User: My target is an archaeal ferrous iron transporter FeoA-like domain-containing protein, and my binder is an antibody Fv.

Target sequence: MEDNLIPLSSLKKKTTGKITSIDGGHQIKKRLQAMGIYDGTYVSVKTKQPFHGPLTIEVRGTQMTIGRGMANKIRVEVIE

Starting design: VH: QVQLVQSGAEVKKPGSSVKVSCKASGGVDPDFPVHWVRQAPGQGLEWMGEIYPHDGVTDYNQRFKGRVTITADESTSTAYMELSSLRSEDTAVYYCARVLVDEGGKGQAIWGQGTLVTVSS VL: DIVMTQTPLSLSVTPGQPASISCRSSQSLDKYTDDEDLHWYLQKPGQSPQLLIYEISDRASGVPDRFSGSGSGTDFTLKISRVEAEDVGVYYCMQTRVTTITFGQGTKLEIK

How does the design sit?

Expert: It surrounds the target loop carrying Pro50, Phe51 and His52. The heavy chain also reaches the target helix at Arg68 to Lys73, while light-chain Asp34 and Asp35 form salt bridges with target Lys48. Numbering is sequential along each chain. All structures and binding effects here are computed predictions, not measurements.

User: What does light-chain Asp34Glu/Val98His do?

Expert: Predicted binding is about the same, so the start remains the incumbent, the best design so far. The longer glutamate loses the aspartate's contacts with target Lys12, Lys13 and Lys48, while the new histidine's backbone hydrogen-bonds to target His52. These effects may offset each other.

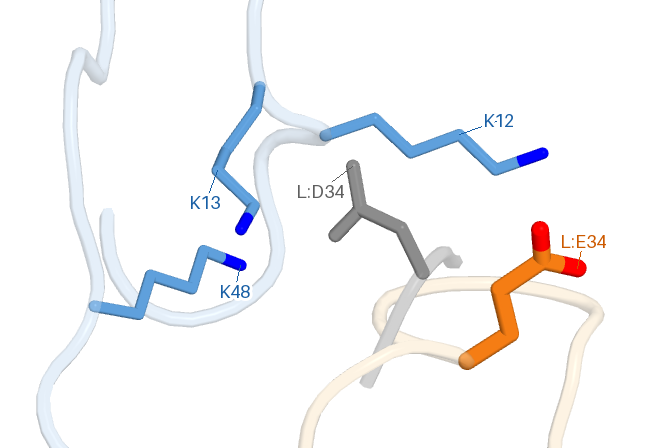
Light-chain Asp34Glu (old side chain gray, new orange) is shown with target Lys12, Lys13 and Lys48 (blue). Here and below, any dashes link polar atoms that lie close in one sampled model; the text counts only contacts that most of the models share.

User: And heavy-chain Asp31Phe with light-chain Val98Gln?

Expert: This mutant is predicted to bind much more tightly and becomes the incumbent. Where aspartate meets only target Pro54, phenylalanine also reaches Thr65 and Ile66, a patch that plausibly suits a nonpolar ring. The glutamine's backbone hydrogen-bonds to target His52, and heavy-chain Tyr52 gains a hydrogen bond to the target Gly69 backbone. Neither mutation can take sole credit.

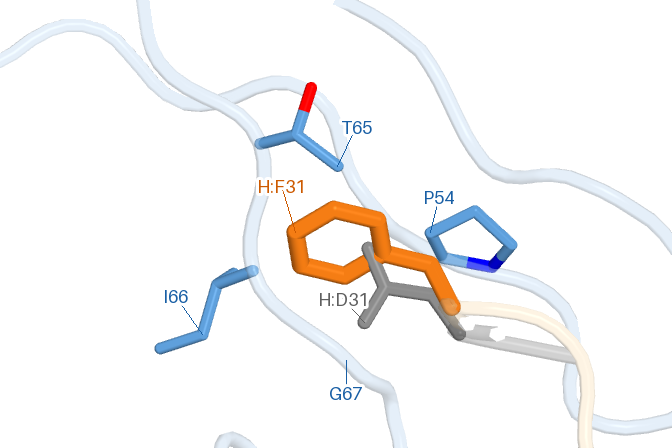
Heavy-chain Asp31Phe is shown with target Pro54, Thr65, Ile66 and Gly67.

User: What about light-chain Asp35Ser/Thr96Ile?

Expert: It is predicted to bind much more weakly. Uncharged serine loses the salt bridge to target Lys48. Isoleucine touches target Phe51 and His52 but lacks threonine's backbone hydrogen bond to the latter, and heavy-chain Tyr52 loses its hydrogen bond too.

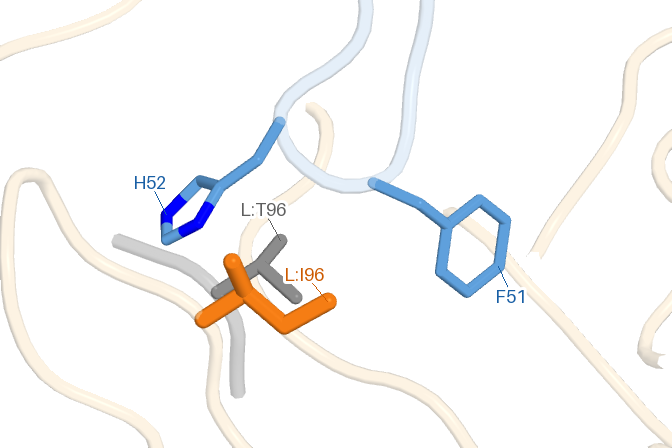
Light-chain Thr96Ile appears beside target Phe51 and His52.

User: Heavy-chain Phe32Met with light-chain Ile101Leu?

Expert: Predicted binding weakens. Methionine keeps the ring's contacts with target Gly53 and Pro54 but misses Gln49, while leucine still meets target His52. The heavy-chain Tyr52 hydrogen bond also disappears.

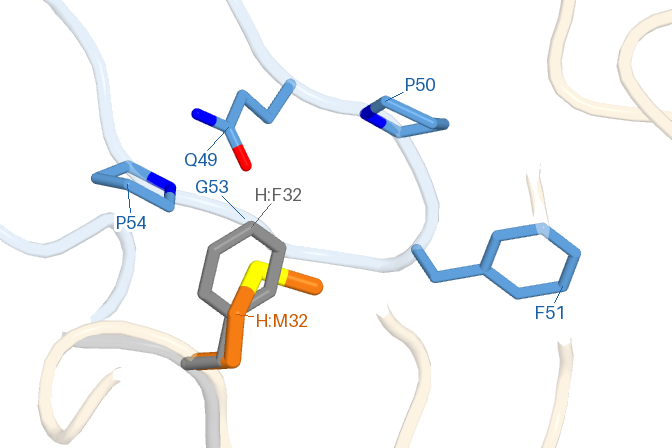
Heavy-chain Phe32Met is shown with target residues including Gln49, Gly53 and Pro54.

User: How does heavy-chain Phe32Leu with light-chain Tyr32Gly fare?

Expert: This one is predicted to bind more weakly. Leucine trades target Gln49 for Gly67, and glycine removes faint contacts with target Ser10 and Lys12. The antibody shifts, taking heavy-chain Phe31 from target Pro54 and Thr65 toward Gly69 and Met70, which apparently does not compensate.

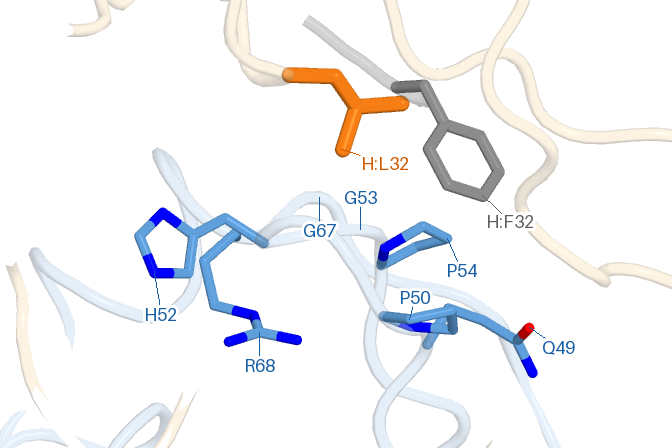
Heavy-chain Phe32Leu appears with target residues including Gln49, Pro54 and Gly67.

User: Heavy-chain Val57Leu with light-chain Arg97Tyr?

Expert: Predicted affinity hardly moves, and the incumbent stays. Leucine adds target Met70 to valine's contacts with Gly69 and Lys73. However, tyrosine loses arginine's glancing contact with target Ser10, and heavy-chain Tyr52 loses its hydrogen bond.

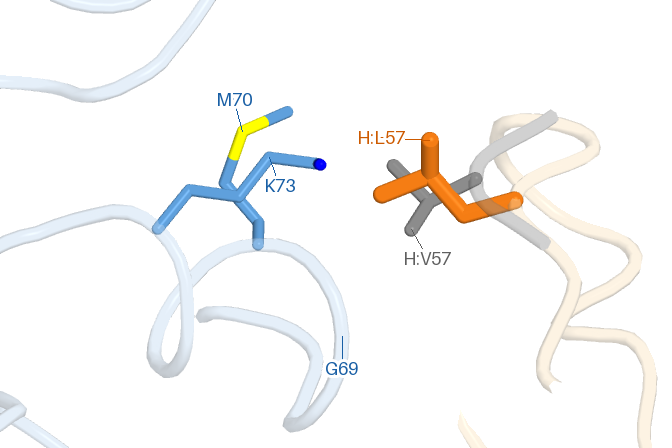
Heavy-chain Val57Leu is shown with target Gly69, Met70 and Lys73.

User: And heavy-chain Val57Leu with light-chain His39Tyr?

Expert: The mutant is predicted to bind more tightly, so both mutations carry forward. Leucine again reaches target Met70. Where histidine rests against target Phe51, tyrosine hydrogen-bonds to that residue's backbone and meets Pro50, though light-chain Tyr54 loses touch with target Phe51. The previous mutant hints that the new tyrosine contributes, without isolating it.

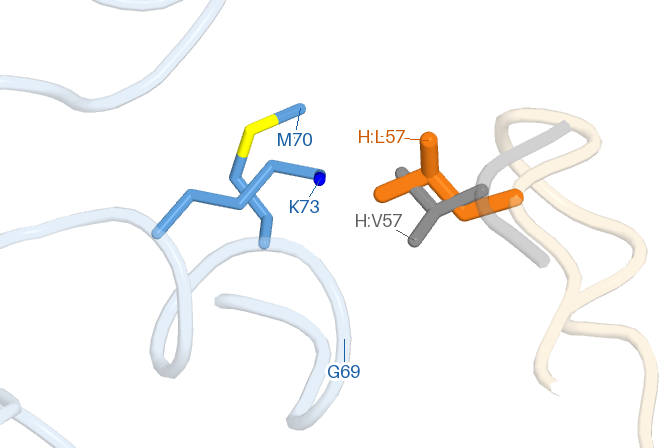
Heavy-chain Val57Leu appears beside target Gly69, Met70 and Lys73.

User: What about light-chain Glu55Val/Thr96Val?

Expert: Weaker binding is predicted. Replacing glutamate removes a contact with target Pro50, and light-chain Asp35 loses its salt bridge to target Lys48. Valine resembles threonine in shape and preserves its contacts with target Phe51 and His52, so the cost may lie in those other losses.

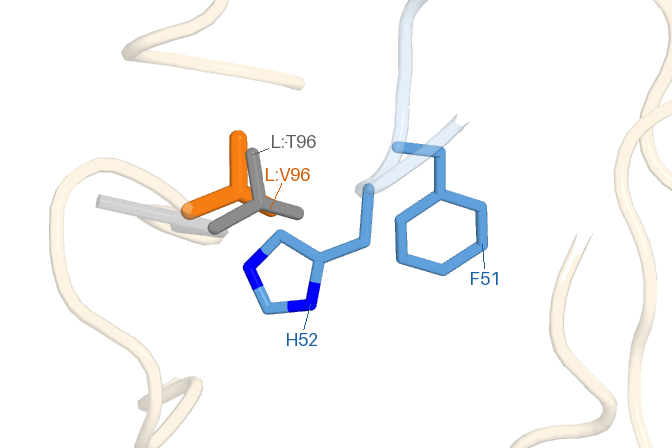
Light-chain Thr96Val is shown with target Phe51 and His52.

User: Heavy-chain Pro33Val with light-chain Tyr32Ile?

Expert: It is predicted to bind much more weakly. Valine keeps proline's contact with target His52, isoleucine settles against target Lys12, and heavy-chain Phe32 loses target Gly53. The contacts do not explain so large a drop; proline may help hold its loop in shape.

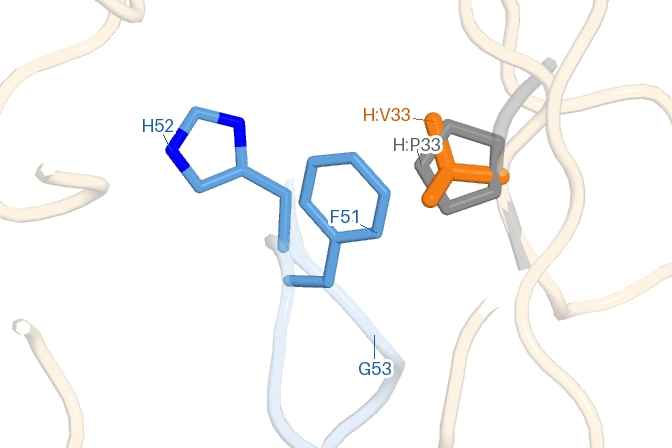
Heavy-chain Pro33Val appears with target Phe51, His52 and Gly53.

User: How about heavy-chain Val101Asn with light-chain Ile101Gln?

Expert: Predicted binding is far weaker. Asparagine, like valine, only grazes the target, but glutamine gives up most of isoleucine's contact with target His52. Heavy-chain His35 and Glu50 also lose packing there, and the former loses its hydrogen bond to target Phe51. The polar replacements may loosen the pocket around this loop.

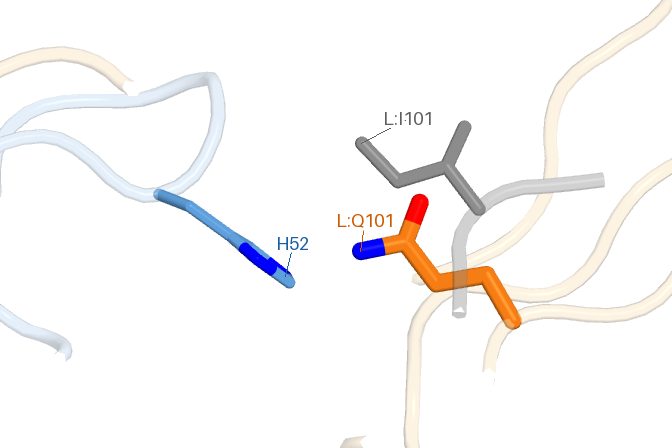
Light-chain Ile101Gln is shown beside target His52.

User: Heavy-chain Tyr52Asn/Leu57Asp?

Expert: This mutant is predicted to bind more weakly. Asparagine loses the ring's contacts with target Arg68 and Gly69. Aspartate forms a salt bridge with target Lys73 but gives up leucine's packing along the helix, suggesting that the charge pair cannot replace the lost surface.

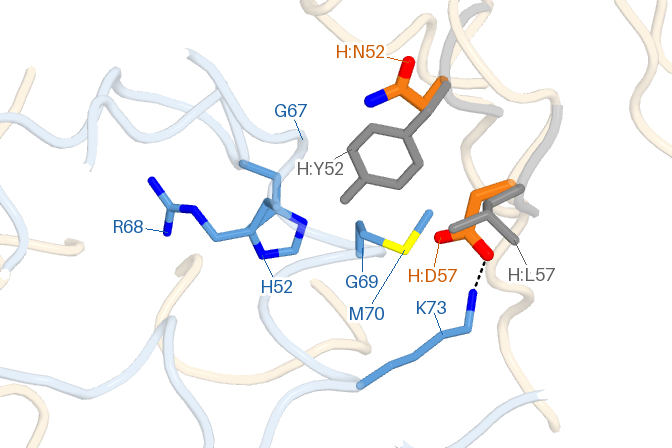
Heavy-chain Tyr52Asn/Leu57Asp appears with target residues including Arg68, Gly69, Met70 and Lys73.

User: And heavy-chain Phe32Gln/Tyr52Asn?

Expert: Again the prediction is weaker binding. Glutamine hydrogen-bonds to target Gln49 but leaves Gly53 and Pro54, while asparagine only brushes target Gly67. Both rings' packing is gone, as is the salt bridge from light-chain Asp35.

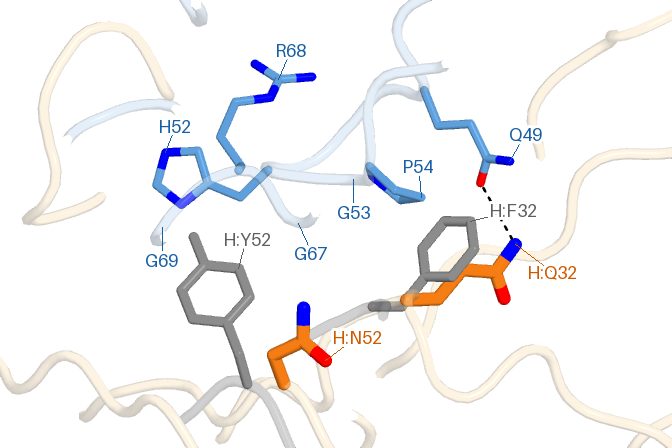
Heavy-chain Phe32Gln/Tyr52Asn is shown with target residues including Gln49, Pro54, Gly67 and Arg68.

User: Heavy-chain Phe32Ser with light-chain Tyr39Leu?

Expert: It is predicted to bind far more weakly. Little serine retains only a trace of contact with target Pro54. Leucine, lacking tyrosine's hydroxyl, loses the hydrogen bond to target Phe51 and scarcely reaches Pro50. A new salt bridge between light-chain Glu55 and target Lys13 apparently cannot compensate.

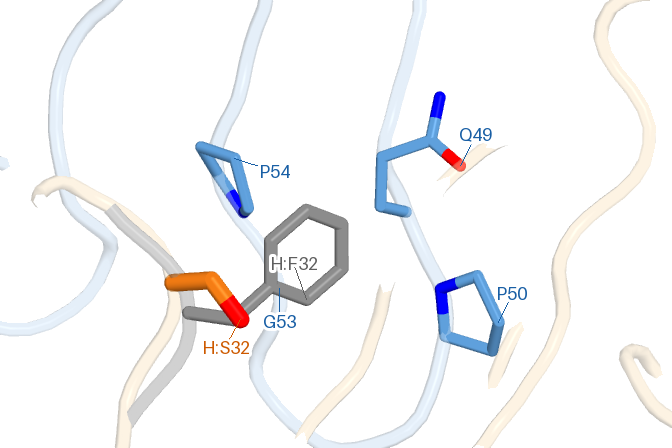
Heavy-chain Phe32Ser appears with target Gln49, Pro50, Gly53 and Pro54.

User: What about heavy-chain Gly107Ile with light-chain Tyr39His?

Expert: Tighter binding is predicted, making this the incumbent. Isoleucine lies against target Pro50 and Phe51, where glycine offers almost nothing. The restored histidine gives up tyrosine's hydrogen bond but meets target Phe51, as light-chain Tyr54 does again. Fuller burial of this nonpolar patch plausibly explains the gain.

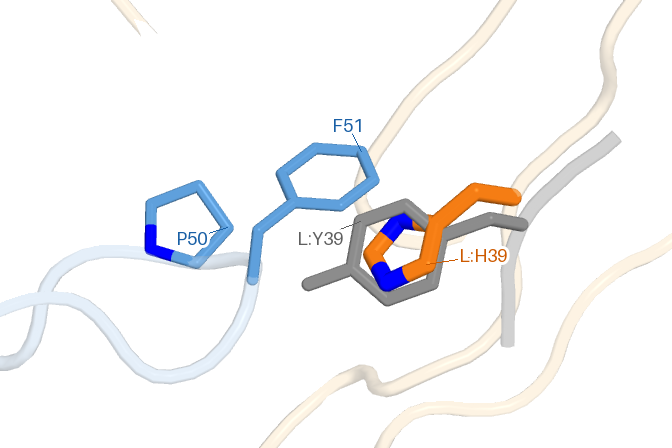
Light-chain Tyr39His is shown with target Pro50 and Phe51.

User: Heavy-chain Leu57Trp with light-chain Asp34Gly?

Expert: The mutant is predicted to bind more weakly. Despite its size, tryptophan misses target Met70. Glycine loses the salt bridge to target Lys48 and the hydrogen bond to Lys13. Those also vanish in the neutral mutant carrying light-chain Asp34Glu, so they may not be the whole explanation.

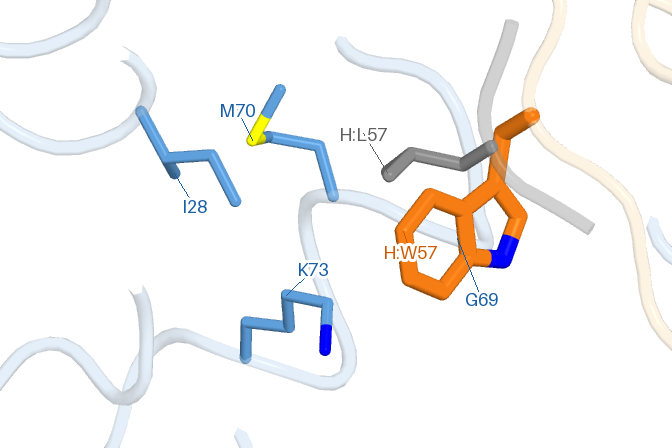
Heavy-chain Leu57Trp appears with target Ile28, Gly69, Met70 and Lys73.

User: And heavy-chain His35Gln with light-chain Tyr54Pro?

Expert: Predicted binding is essentially unchanged, so neither is kept. Glutamine loses histidine's hydrogen bond to the target Phe51 backbone, while proline maintains tyrosine's contact with that residue. Heavy-chain Tyr52 regains its hydrogen bond and light-chain Asp35 pairs with target Arg68, perhaps balancing the loss.

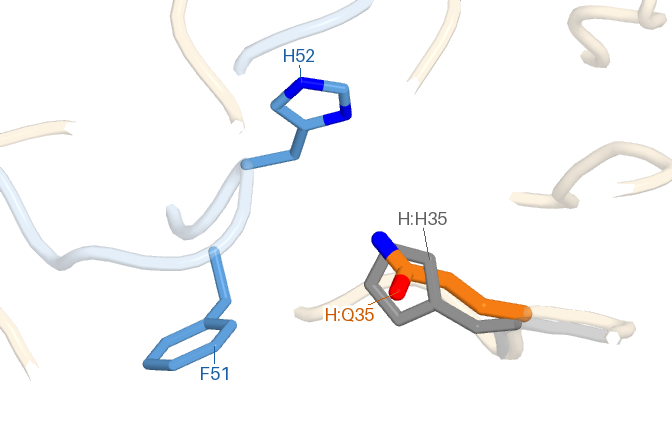
Heavy-chain His35Gln is shown with target Phe51 and His52.

User: Heavy-chain Phe32Trp with light-chain Met94Val?

Expert: It is predicted to bind about as tightly as the incumbent, which stays. Tryptophan keeps phenylalanine's contacts and adds target Pro50. The shorter valine hardly reaches target Phe51, which also loses heavy-chain Ile107 and light-chain Tyr54, so gains and losses may cancel.

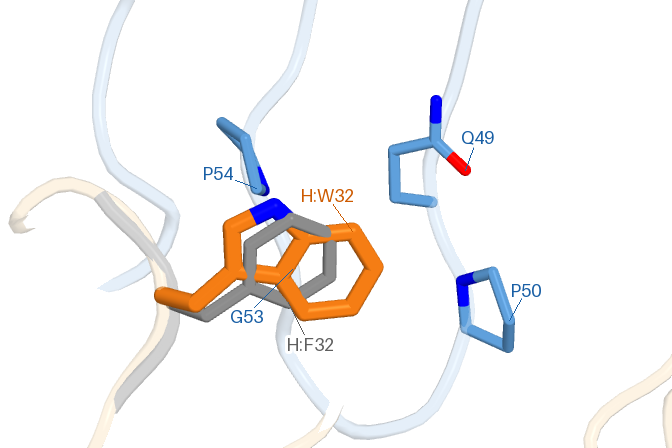
Heavy-chain Phe32Trp appears with target Gln49, Pro50, Gly53 and Pro54.

User: What about heavy-chain Phe31Ile/His54Leu?

Expert: The prediction is again level, leaving the incumbent in place. Isoleucine keeps target Pro54 and Thr65 and adds Ile66 and Gly67, suggesting that this patch does not require a ring. Leucine, like histidine, only skims target Arg31, and light-chain Asp34 loses its salt bridge.

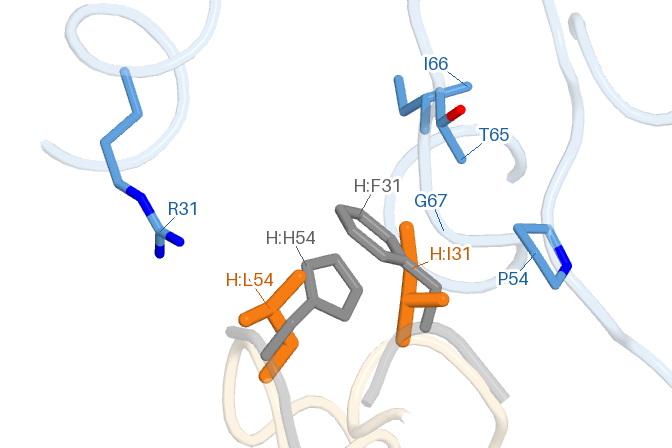
Heavy-chain Phe31Ile/His54Leu is shown with target Arg31, Pro54, Thr65, Ile66 and Gly67.

User: Which design ranks best overall?

Expert: The one carrying heavy-chain Asp31Phe/Val57Leu/Gly107Ile and light-chain Val98Gln. It is predicted to bind much more tightly than the start, with a confidently modelled interface.

Its sequence: VH: QVQLVQSGAEVKKPGSSVKVSCKASGGVDPFFPVHWVRQAPGQGLEWMGEIYPHDGLTDYNQRFKGRVTITADESTSTAYMELSSLRSEDTAVYYCARVLVDEGGKIQAIWGQGTLVTVSS VL: DIVMTQTPLSLSVTPGQPASISCRSSQSLDKYTDDEDLHWYLQKPGQSPQLLIYEISDRASGVPDRFSGSGSGTDFTLKISRVEAEDVGVYYCMQTRQTTITFGQGTKLEIK

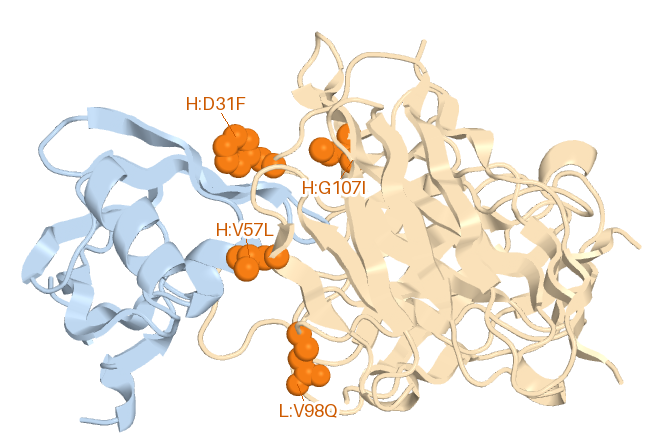
The whole complex shows the target in pale blue and the binder in pale orange, with side chains that differ from the start as orange spheres.

User: So what does this target want from a binder?

Expert: The mutations come in pairs, so individual preferences are inferences. The predictions favor enclosing target Pro50, Phe51 and His52, with nonpolar side chains at heavy-chain Pro33 and Ile107 and light-chain Ile101, plus backbone hydrogen bonds from light-chain Thr96 and Gln98.

Around that core, they favor a hydrophobic residue at heavy-chain position 31, an aromatic one at heavy-chain position 32, and heavy-chain Tyr52 and Leu57 against the target helix. An acidic light-chain Asp35 suits target Lys48.

They disfavor replacing the rings at heavy-chain positions 32 and 52 with smaller or nonaromatic side chains, removing heavy-chain Pro33, or trading close nonpolar packing for an isolated hydrogen bond or salt bridge.